We began with an 81-residue minibinder set against a DUF1918 domain-containing protein from Actinomycetes. Every structure and outcome here was predicted by a model; nothing was measured at the bench.

The target: MHAHDGDRLVVEGTRVGSPRREGEVLETHGPDGGPPFLVRWSDGAQCLVYPGTDAHIEPGAPTTPAAPASG

The starting design: SIYSRETDRWLDPNGNPVTLTMIVNLVSPGLFSDTGTVRGINFLMNVEVAPRPMSRRRIRRMERTIRRVVRRIIRRRHRRQ

The two are predicted to dock like this:
């Protein structure tokens, strides 16, 4: 499992009252972009996450058709 | 997964304790201990560790990584002001 800055970490909710969560990967702190990830959840809280089998990486939202500034 | 900052305990999916001896509390203008003792806590940085078999080597490796990340976050906040 590996990620780049801007990717999404998705954690499946498998228990009652544990909804699916998505967060932005701000930094990777493992070798070759591996875990752990510094993640910002949708409420703005930051957490260092060692993901498990109920989590996966999705590529960050595609850039809009209007590309952001290069860089 | 459920963690407690007071007991440094995490549970695996079967409900068995997974001991992570370091629940890292970010202290701003912070002091944290290399031995896992926390003093002067103003902020809490949550660390989520998915349940898995834990060896002593794996636990120590995670502790070193967590400490490094916390130090980096503290330095970043200090640089901002």
């Amino acid at each position: 499992m590996h990620a780049h800055d801007g990717d999404r970490l998705v954690v499946e909710g498998t228990r009652v009252g544990s909804p699916r969560r998505e967060g932005e990967v701000l930094e990777t702190h493992g070798p070759d972009g591996g875990p752990p990830f510094l993640v910002r959840w949708s409420d703005g809280a930051q957490c260092l996450v060692y993901p498990g089998t109920d989590a996966h990486i999705e590529p960050g939202a595609p850039t809009t058709p209007a590309a952001p500034a290069s860089g | 997964s459920i963690y407690s900052r007071e007991t440094d305990r995490w549970l695996d999916p079967n409900g068995n304790p997974v001991t992570l001896t370091m629940i890292v509390n970010l202290v701003s203008p912070g002091l944290f201990s290399d031995t896992g003792t926390v003093r002067g806590i103003n902020f809490l940085m949550n660390v989520e560790v998915a349940p898995r078999p834990m060896s002593r080597r794996r636990i120590r490796r995670m502790e070193r990584t967590i400490r490094r990340v916390v130090r980096r976050i503290i330095r970043r906040r200090h640089r901002r002001q």

The binder laid its fourth strand alongside a target strand. Binder residues N46, E48 and, just past the strand, A50 made backbone hydrogen bonds with the target's L48 and Y50, while E48 also formed a salt bridge with target R21. The binder's helix covered the neighboring surface, from M62 and I66 against target Y50, past V69 against target H29 and L48, to R76 paired with target E27. Each variant was built on the best design so far, the incumbent, and compared with it.

## I66M and R72F

Per the model, I66M with R72F probably impaired recognition of the target. On the binder's helix, I66 had rested against target L48 and Y50, and R72 against H29. The mutations traded a branched side chain for a flexible one and a charge for a ring. The variant could not be placed reliably, and either might have been responsible.

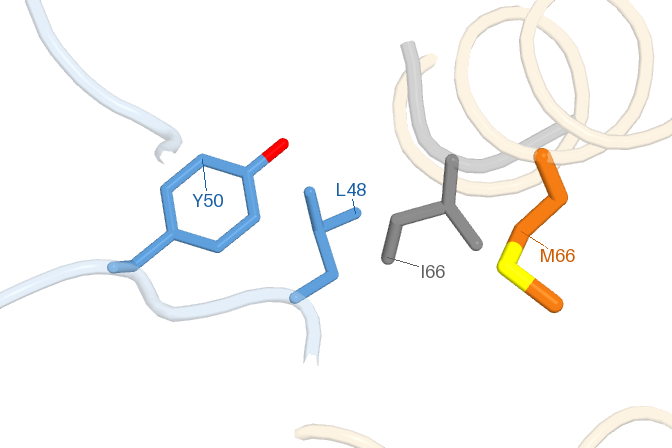
I66M laid onto the earlier pose, with the old side chain gray, the new one orange and target L48 and Y50 blue. Throughout, dashed lines are the polar contacts of just the one model drawn; a bond that most other predictions lack is treated as absent in the text.

## M62V and R72H

Following M62V and R72H, the target was predicted to be bound worse than by the incumbent. These helix positions had met target Y50 and H29, respectively. Both replacements were shorter and may have lacked the reach, though the model offered no dependable arrangement to confirm it.

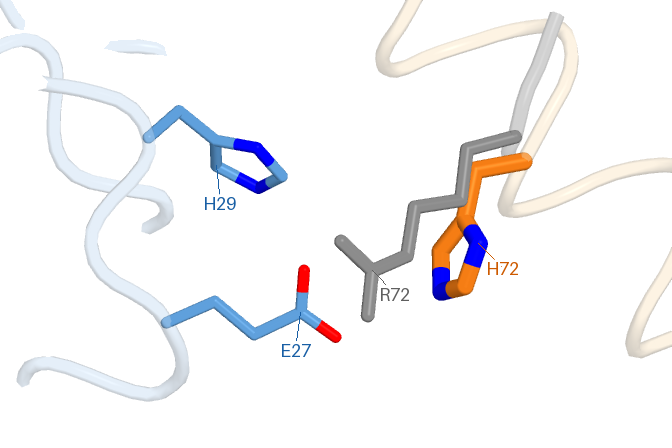
R72H beside target E27 and H29.

## R9T and N46P

For this binder, R9T with N46P was computed to be roughly binding-neutral, and the incumbent stayed. R9, on the first strand, had no lasting target contact; N46 touched target C47 and bonded to the backbone of L48. Proline cannot donate a backbone hydrogen bond, so the tie was surprising, and the variant's uncertain placement left it unexplained.

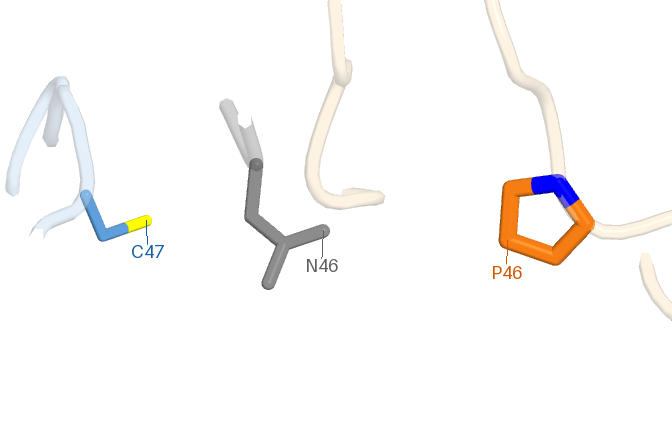
N46P laid onto the earlier pose, near target C47.

## M62W and I66W

When M62W and I66W went into the helix, predicted affinity fell. Both original residues had leaned on target Y50, and I66 on L48 too. Tryptophans a turn apart may have crowded that patch, but no trustworthy complex emerged.

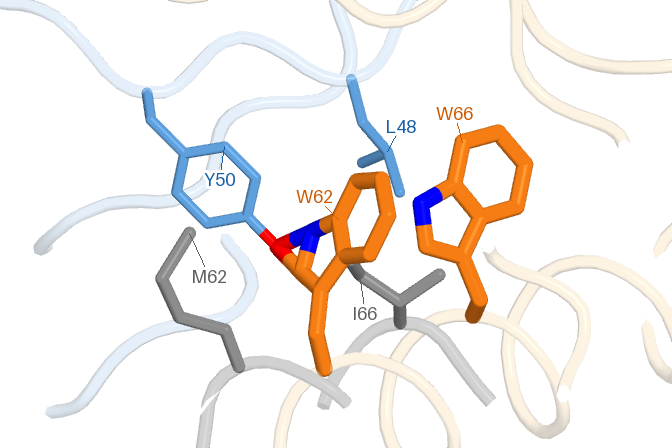
M62W and I66W with target L48 and Y50.

## M45W and N46E

The modelled consequence of M45W and N46E for complex formation was a loss. On the pairing strand, M45 had covered target L48 and N46 had lain against C47. A bulky ring or a new negative charge might have disturbed the pairing, although the variant's position remained unresolved.

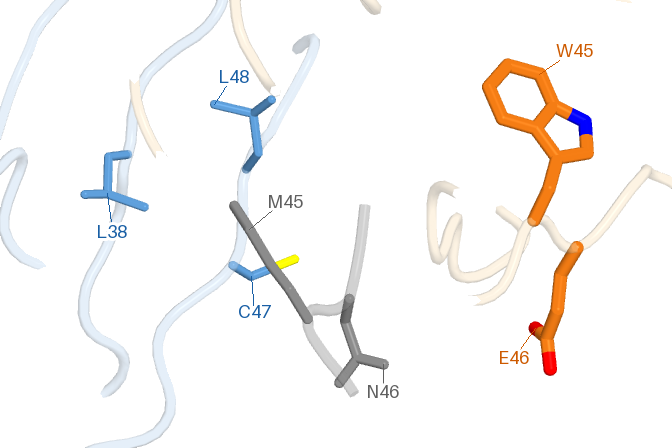
M45W and N46E laid onto the earlier pose, by target L38, C47 and L48.

## E48W and T65F

According to the model, E48W with T65F probably weakened recognition. Tryptophan could not reproduce the salt bridge from the binder's E48 to target R21, and phenylalanine added bulk where T65, on the helix, had met target P36. Either was a plausible cost; the new contacts could not be established.

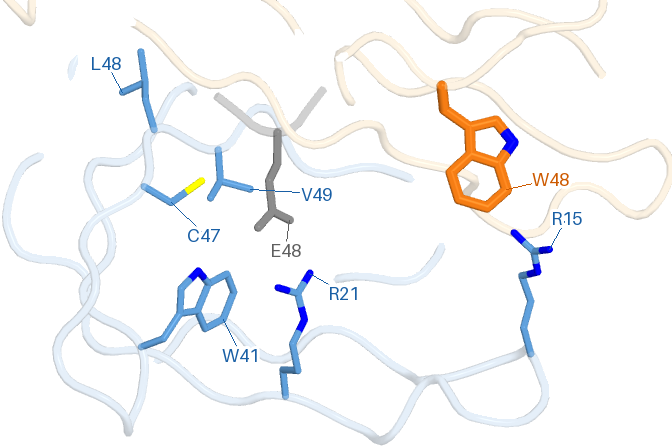
E48W laid onto the earlier pose, among target residues including R21, W41 and C47.

## N46W and V47Y

After N46W and V47Y, the target was expected to be bound about as well as by the incumbent, which was retained. Previously, N46 had bonded to target L48, and V47 had grazed C47 and L48. Now the binder sat differently, with neither aromatic ring steadily engaged, so the tie said little about their fit in the original arrangement.

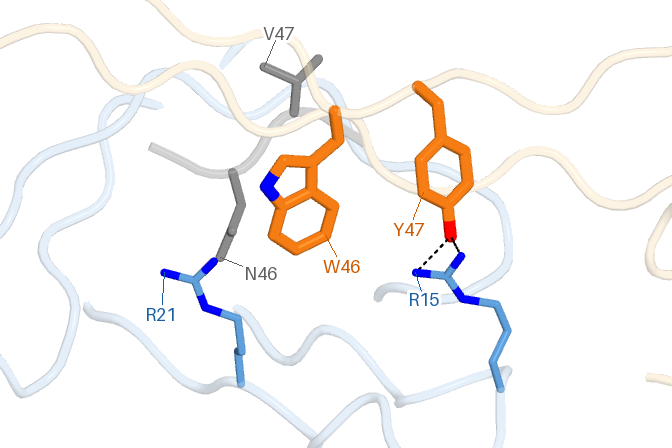
N46W and V47Y near target R15 and R21, with the old binder laid onto the new pose.

## V47I and R76A

Here, V47I with R76A made little difference to predicted binding, and neither was kept. The first modestly enlarged a strand residue that only brushed target C47 and L48. The second removed the helix's salt bridge to E27. With the complex poorly defined, the contacts could not explain the tie.

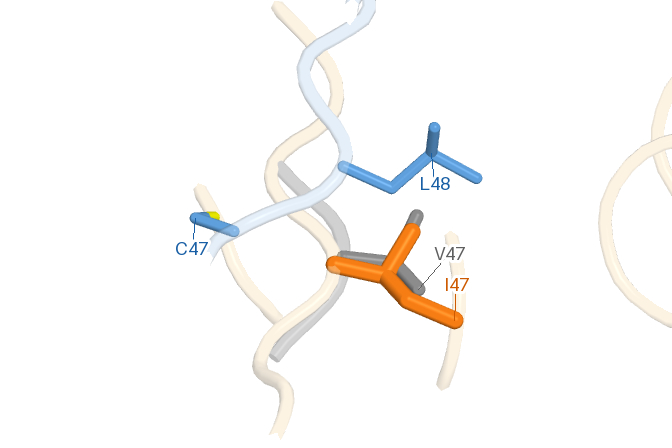
V47I next to target C47 and L48.

## M45H and M62F

With M45H and M62F in the binder, computed affinity dropped. The methionines had supplied flexible, nonpolar surfaces, from the strand to target L48 and from the helix to Y50. Rigid rings, one of them polar, perhaps fitted less well, though the model settled on no convincing placement.

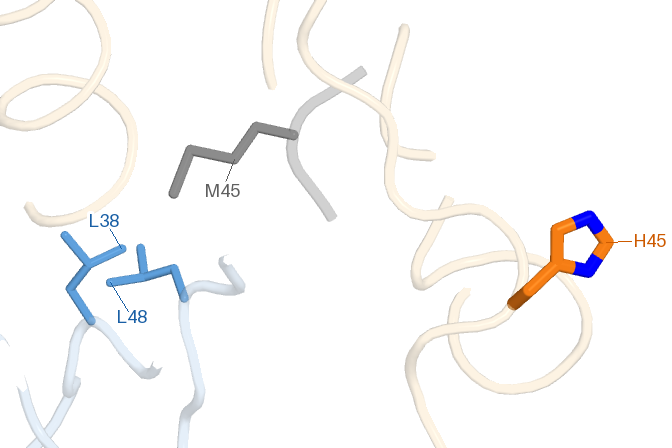
M45H laid onto the earlier pose, near target L38 and L48.

## R58Q and T65D

For complex formation, R58Q with T65D brought a predicted gain, and this variant became the incumbent. Helix position 58 had no consistent target contact before or after. Position 65 gave up its fit against target P36 and just skimmed Y50. Elsewhere, the binder's R52 gained a hydrogen bond to the backbone of target Y50, I73 reached target H29, and R77 hydrogen-bonded to target Q46. The less positive helix may have settled better, but neither mutation was tested alone.

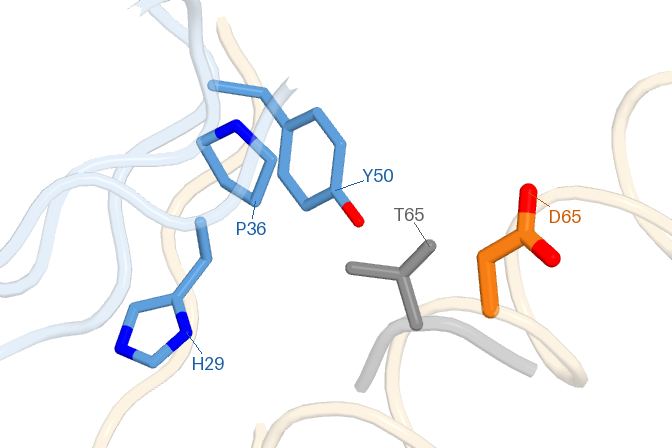
T65D with target H29, P36 and Y50.

## N46P and V69T

The model suggested that N46P with V69T probably impaired recognition. N46 had paired with the backbone of target L48, while V69 had nestled between target H29 and L48. Threonine kept valine's shape but added a polar hydroxyl. The earlier tie involving N46P cast suspicion on V69T, though the background differed and this complex was uncertain.

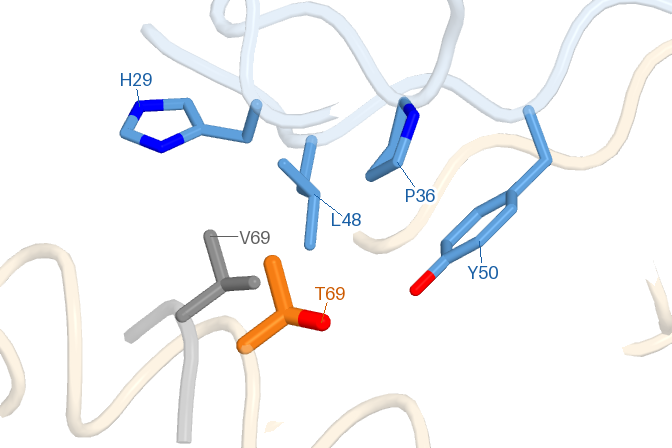
V69T among target H29, P36, L48 and Y50.

## D34I and R39I

Following D34I and R39I, the target was predicted to be bound far better than by the incumbent, and both mutations were carried forward. Neither position, on the binder's third strand, held a steady target contact before or after. The changes appeared on the fourth strand: M45 spread onto target Q46 and C47, N46 added a backbone hydrogen bond with target Q46, and V47 came away from target Y50. Isoleucine favors strands, so the pair may have steadied the binder's sheet and extended the pairing indirectly.

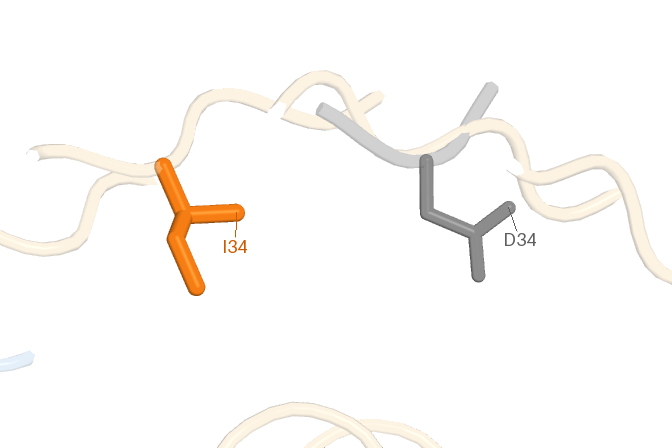
D34I, with the old binder laid onto the new pose and no target residue close enough to draw.

## I39R and V69I

For this binder, I39R with V69I greatly hindered predicted binding. The restored arginine still made no lasting target contact. The larger I69 kept target H29 and L48 but lost P36. Binder M45 also lost target L38, Q46 and C47, while V47 moved against L48 and Y50. Either the reversion or the extra bulk could have shifted the strand.

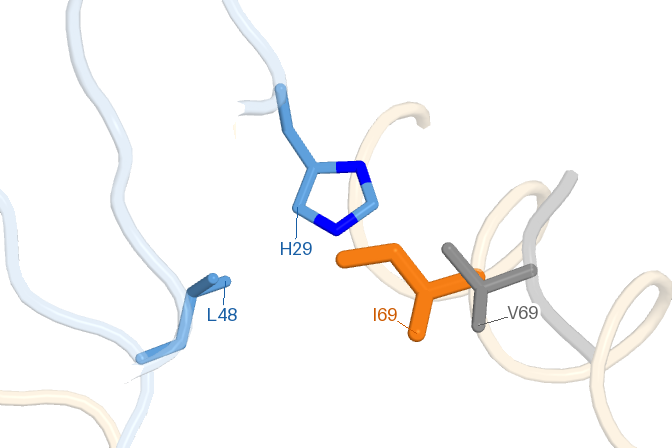
V69I by target H29 and L48, with the old binder laid onto the new pose.

## N46L and R72Q

Once N46L and R72Q were introduced, modelled affinity fell sharply. L46 retained target C47 and the backbone bond to L48, but lost the bond to target Q46. R72 had hydrogen-bonded to target H29, which the shorter glutamine scarcely reached. Binder M45 again lost target L38, Q46 and C47, suggesting that strand and helix had both loosened.

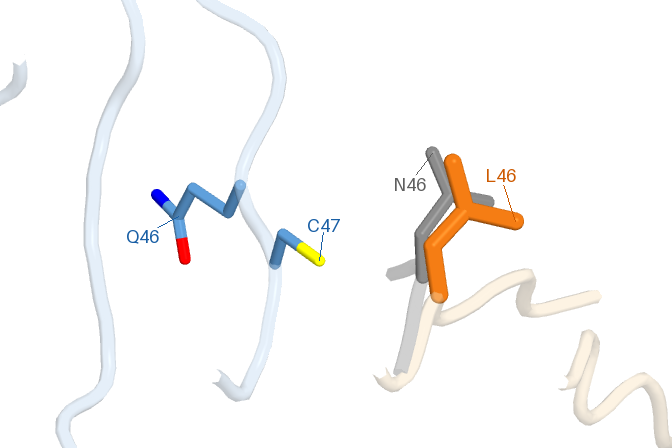
N46L beside target Q46 and C47.

## A50T and R52L

The computed result of A50T and R52L was a large loss in complex formation. In the binder's loop, A50 had bonded to the backbone of target Y50 and touched P51, while R52 hydrogen-bonded to the backbone of both. Leucine's side chain cannot make such bonds, and threonine may have been too bulky, but the variant could not be positioned with confidence.

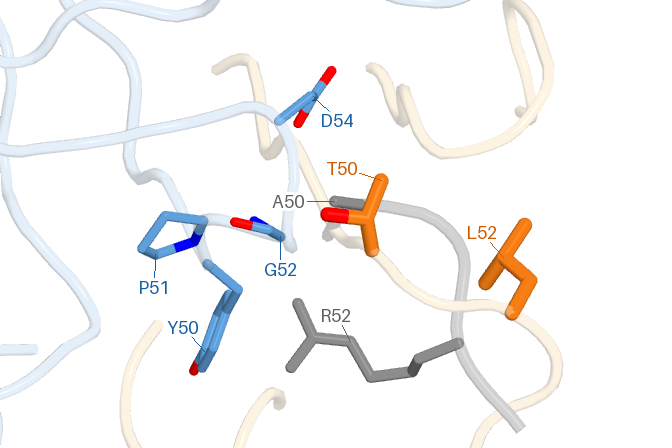
A50T and R52L with target Y50, P51, G52 and D54.

## V49F and R77Y

Per the model, V49F with R77Y probably impaired recognition severely. On the strand, F49 still met target Y50. On the helix, Y77 lost arginine's faint contact with target Q46, and V69 slipped off P36. The larger rings may have nudged the helix, though these small changes did not explain so large a fall.

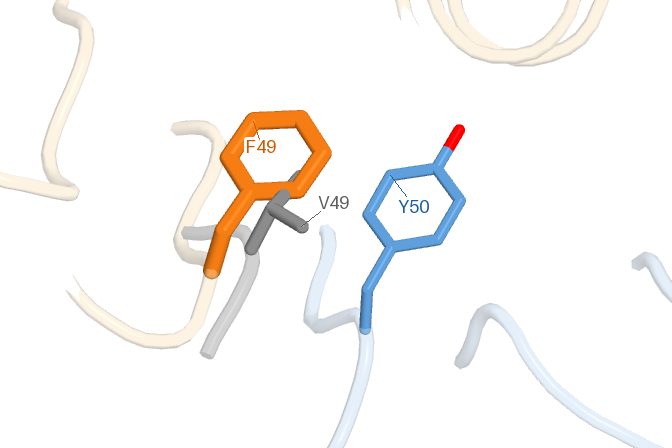
V49F against target Y50.

## D65E and V69T

After D65E and V69T, the target was expected to be bound far worse than by the incumbent. There, D65 hydrogen-bonded to target Y50; the longer glutamate only grazed it. T69 bonded to Y50 instead, abandoning valine's contacts with target H29, P36 and L48. Binder M45 lost target L38, Q46 and C47. New contacts from binder V47, and a salt bridge from R77 to target E27, apparently could not compensate.

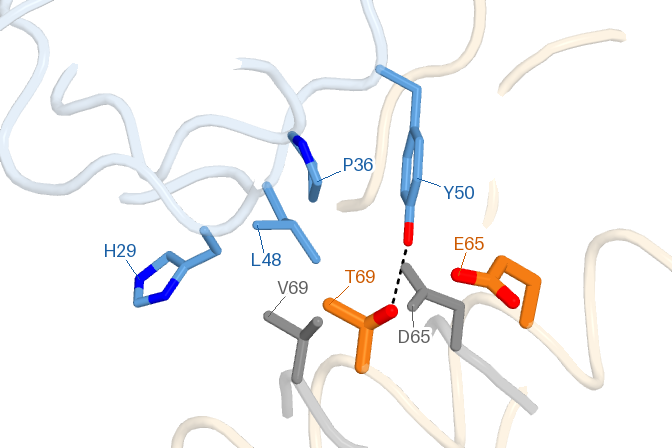
D65E and V69T among target H29, P36, L48 and Y50.

## N46L and R76N

In this binder, N46L with R76N strongly hindered modelled binding. L46 kept its backbone bond to target L48 but lost target Q46 and C47, as did M45, while V47 settled against target L48 and Y50. The short, neutral N76 gave up the salt bridge to target E27. Both variants carrying N46L thus shortened the strand pairing, though neither isolated its cost.

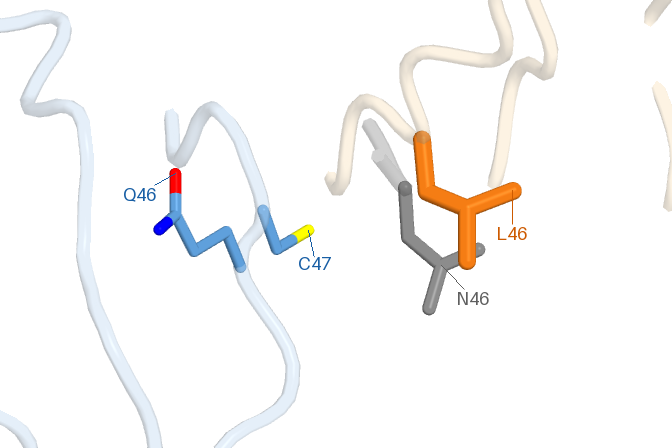
N46L with target Q46 and C47.

## The design and its interface

The best design carried D34I, R39I, R58Q and T65D. It was predicted to bind far better than the start, through a confidently modelled interface.

Its sequence: SIYSRETDRWLDPNGNPVTLTMIVNLVSPGLFSITGTVIGINFLMNVEVAPRPMSRRQIRRMERDIRRVVRRIIRRRHRRQ

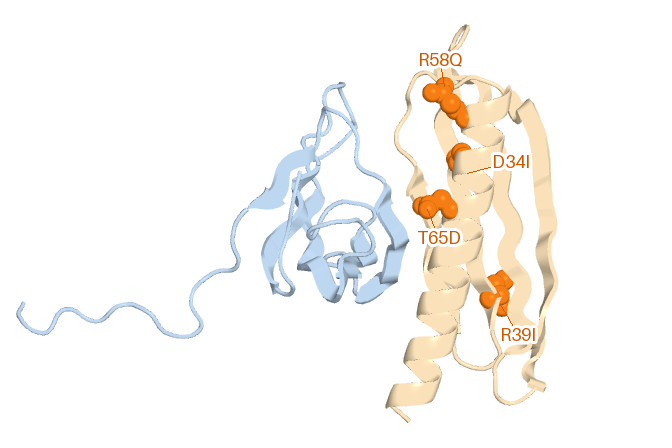
The whole final complex, with the target pale blue, the binder pale orange and the side chains changed from the start as orange spheres.

So what did this target want? The predictions favored a binder strand and loop pairing with the target's backbone at Q46, L48 and Y50, through the binder's N46, E48 and small A50. Around that pairing, they favored flexible, nonpolar M45 across target L38 and Q46 to L48, acidic E48 facing R21, compact V49 against Y50, and R52 donating hydrogen bonds to the backbone of Y50 and P51.

On the binder's helix, they favored nonpolar M62 and I66 at target Y50, with short, acidic D65 hydrogen-bonding to it. Aliphatic V69 and I73 covered target H29 and L48, R72 bonded to H29, and positive R76 and R80 met target E27. Away from the interface, they favored isoleucines at binder positions 34 and 39 together.

Because mutations came in pairs, the warnings remained tentative. The predictions argued against rings at binder positions 45, 49, 62 and 66, a larger or more polar residue at 69, leucine at 46, and giving up E48, R52 or R72.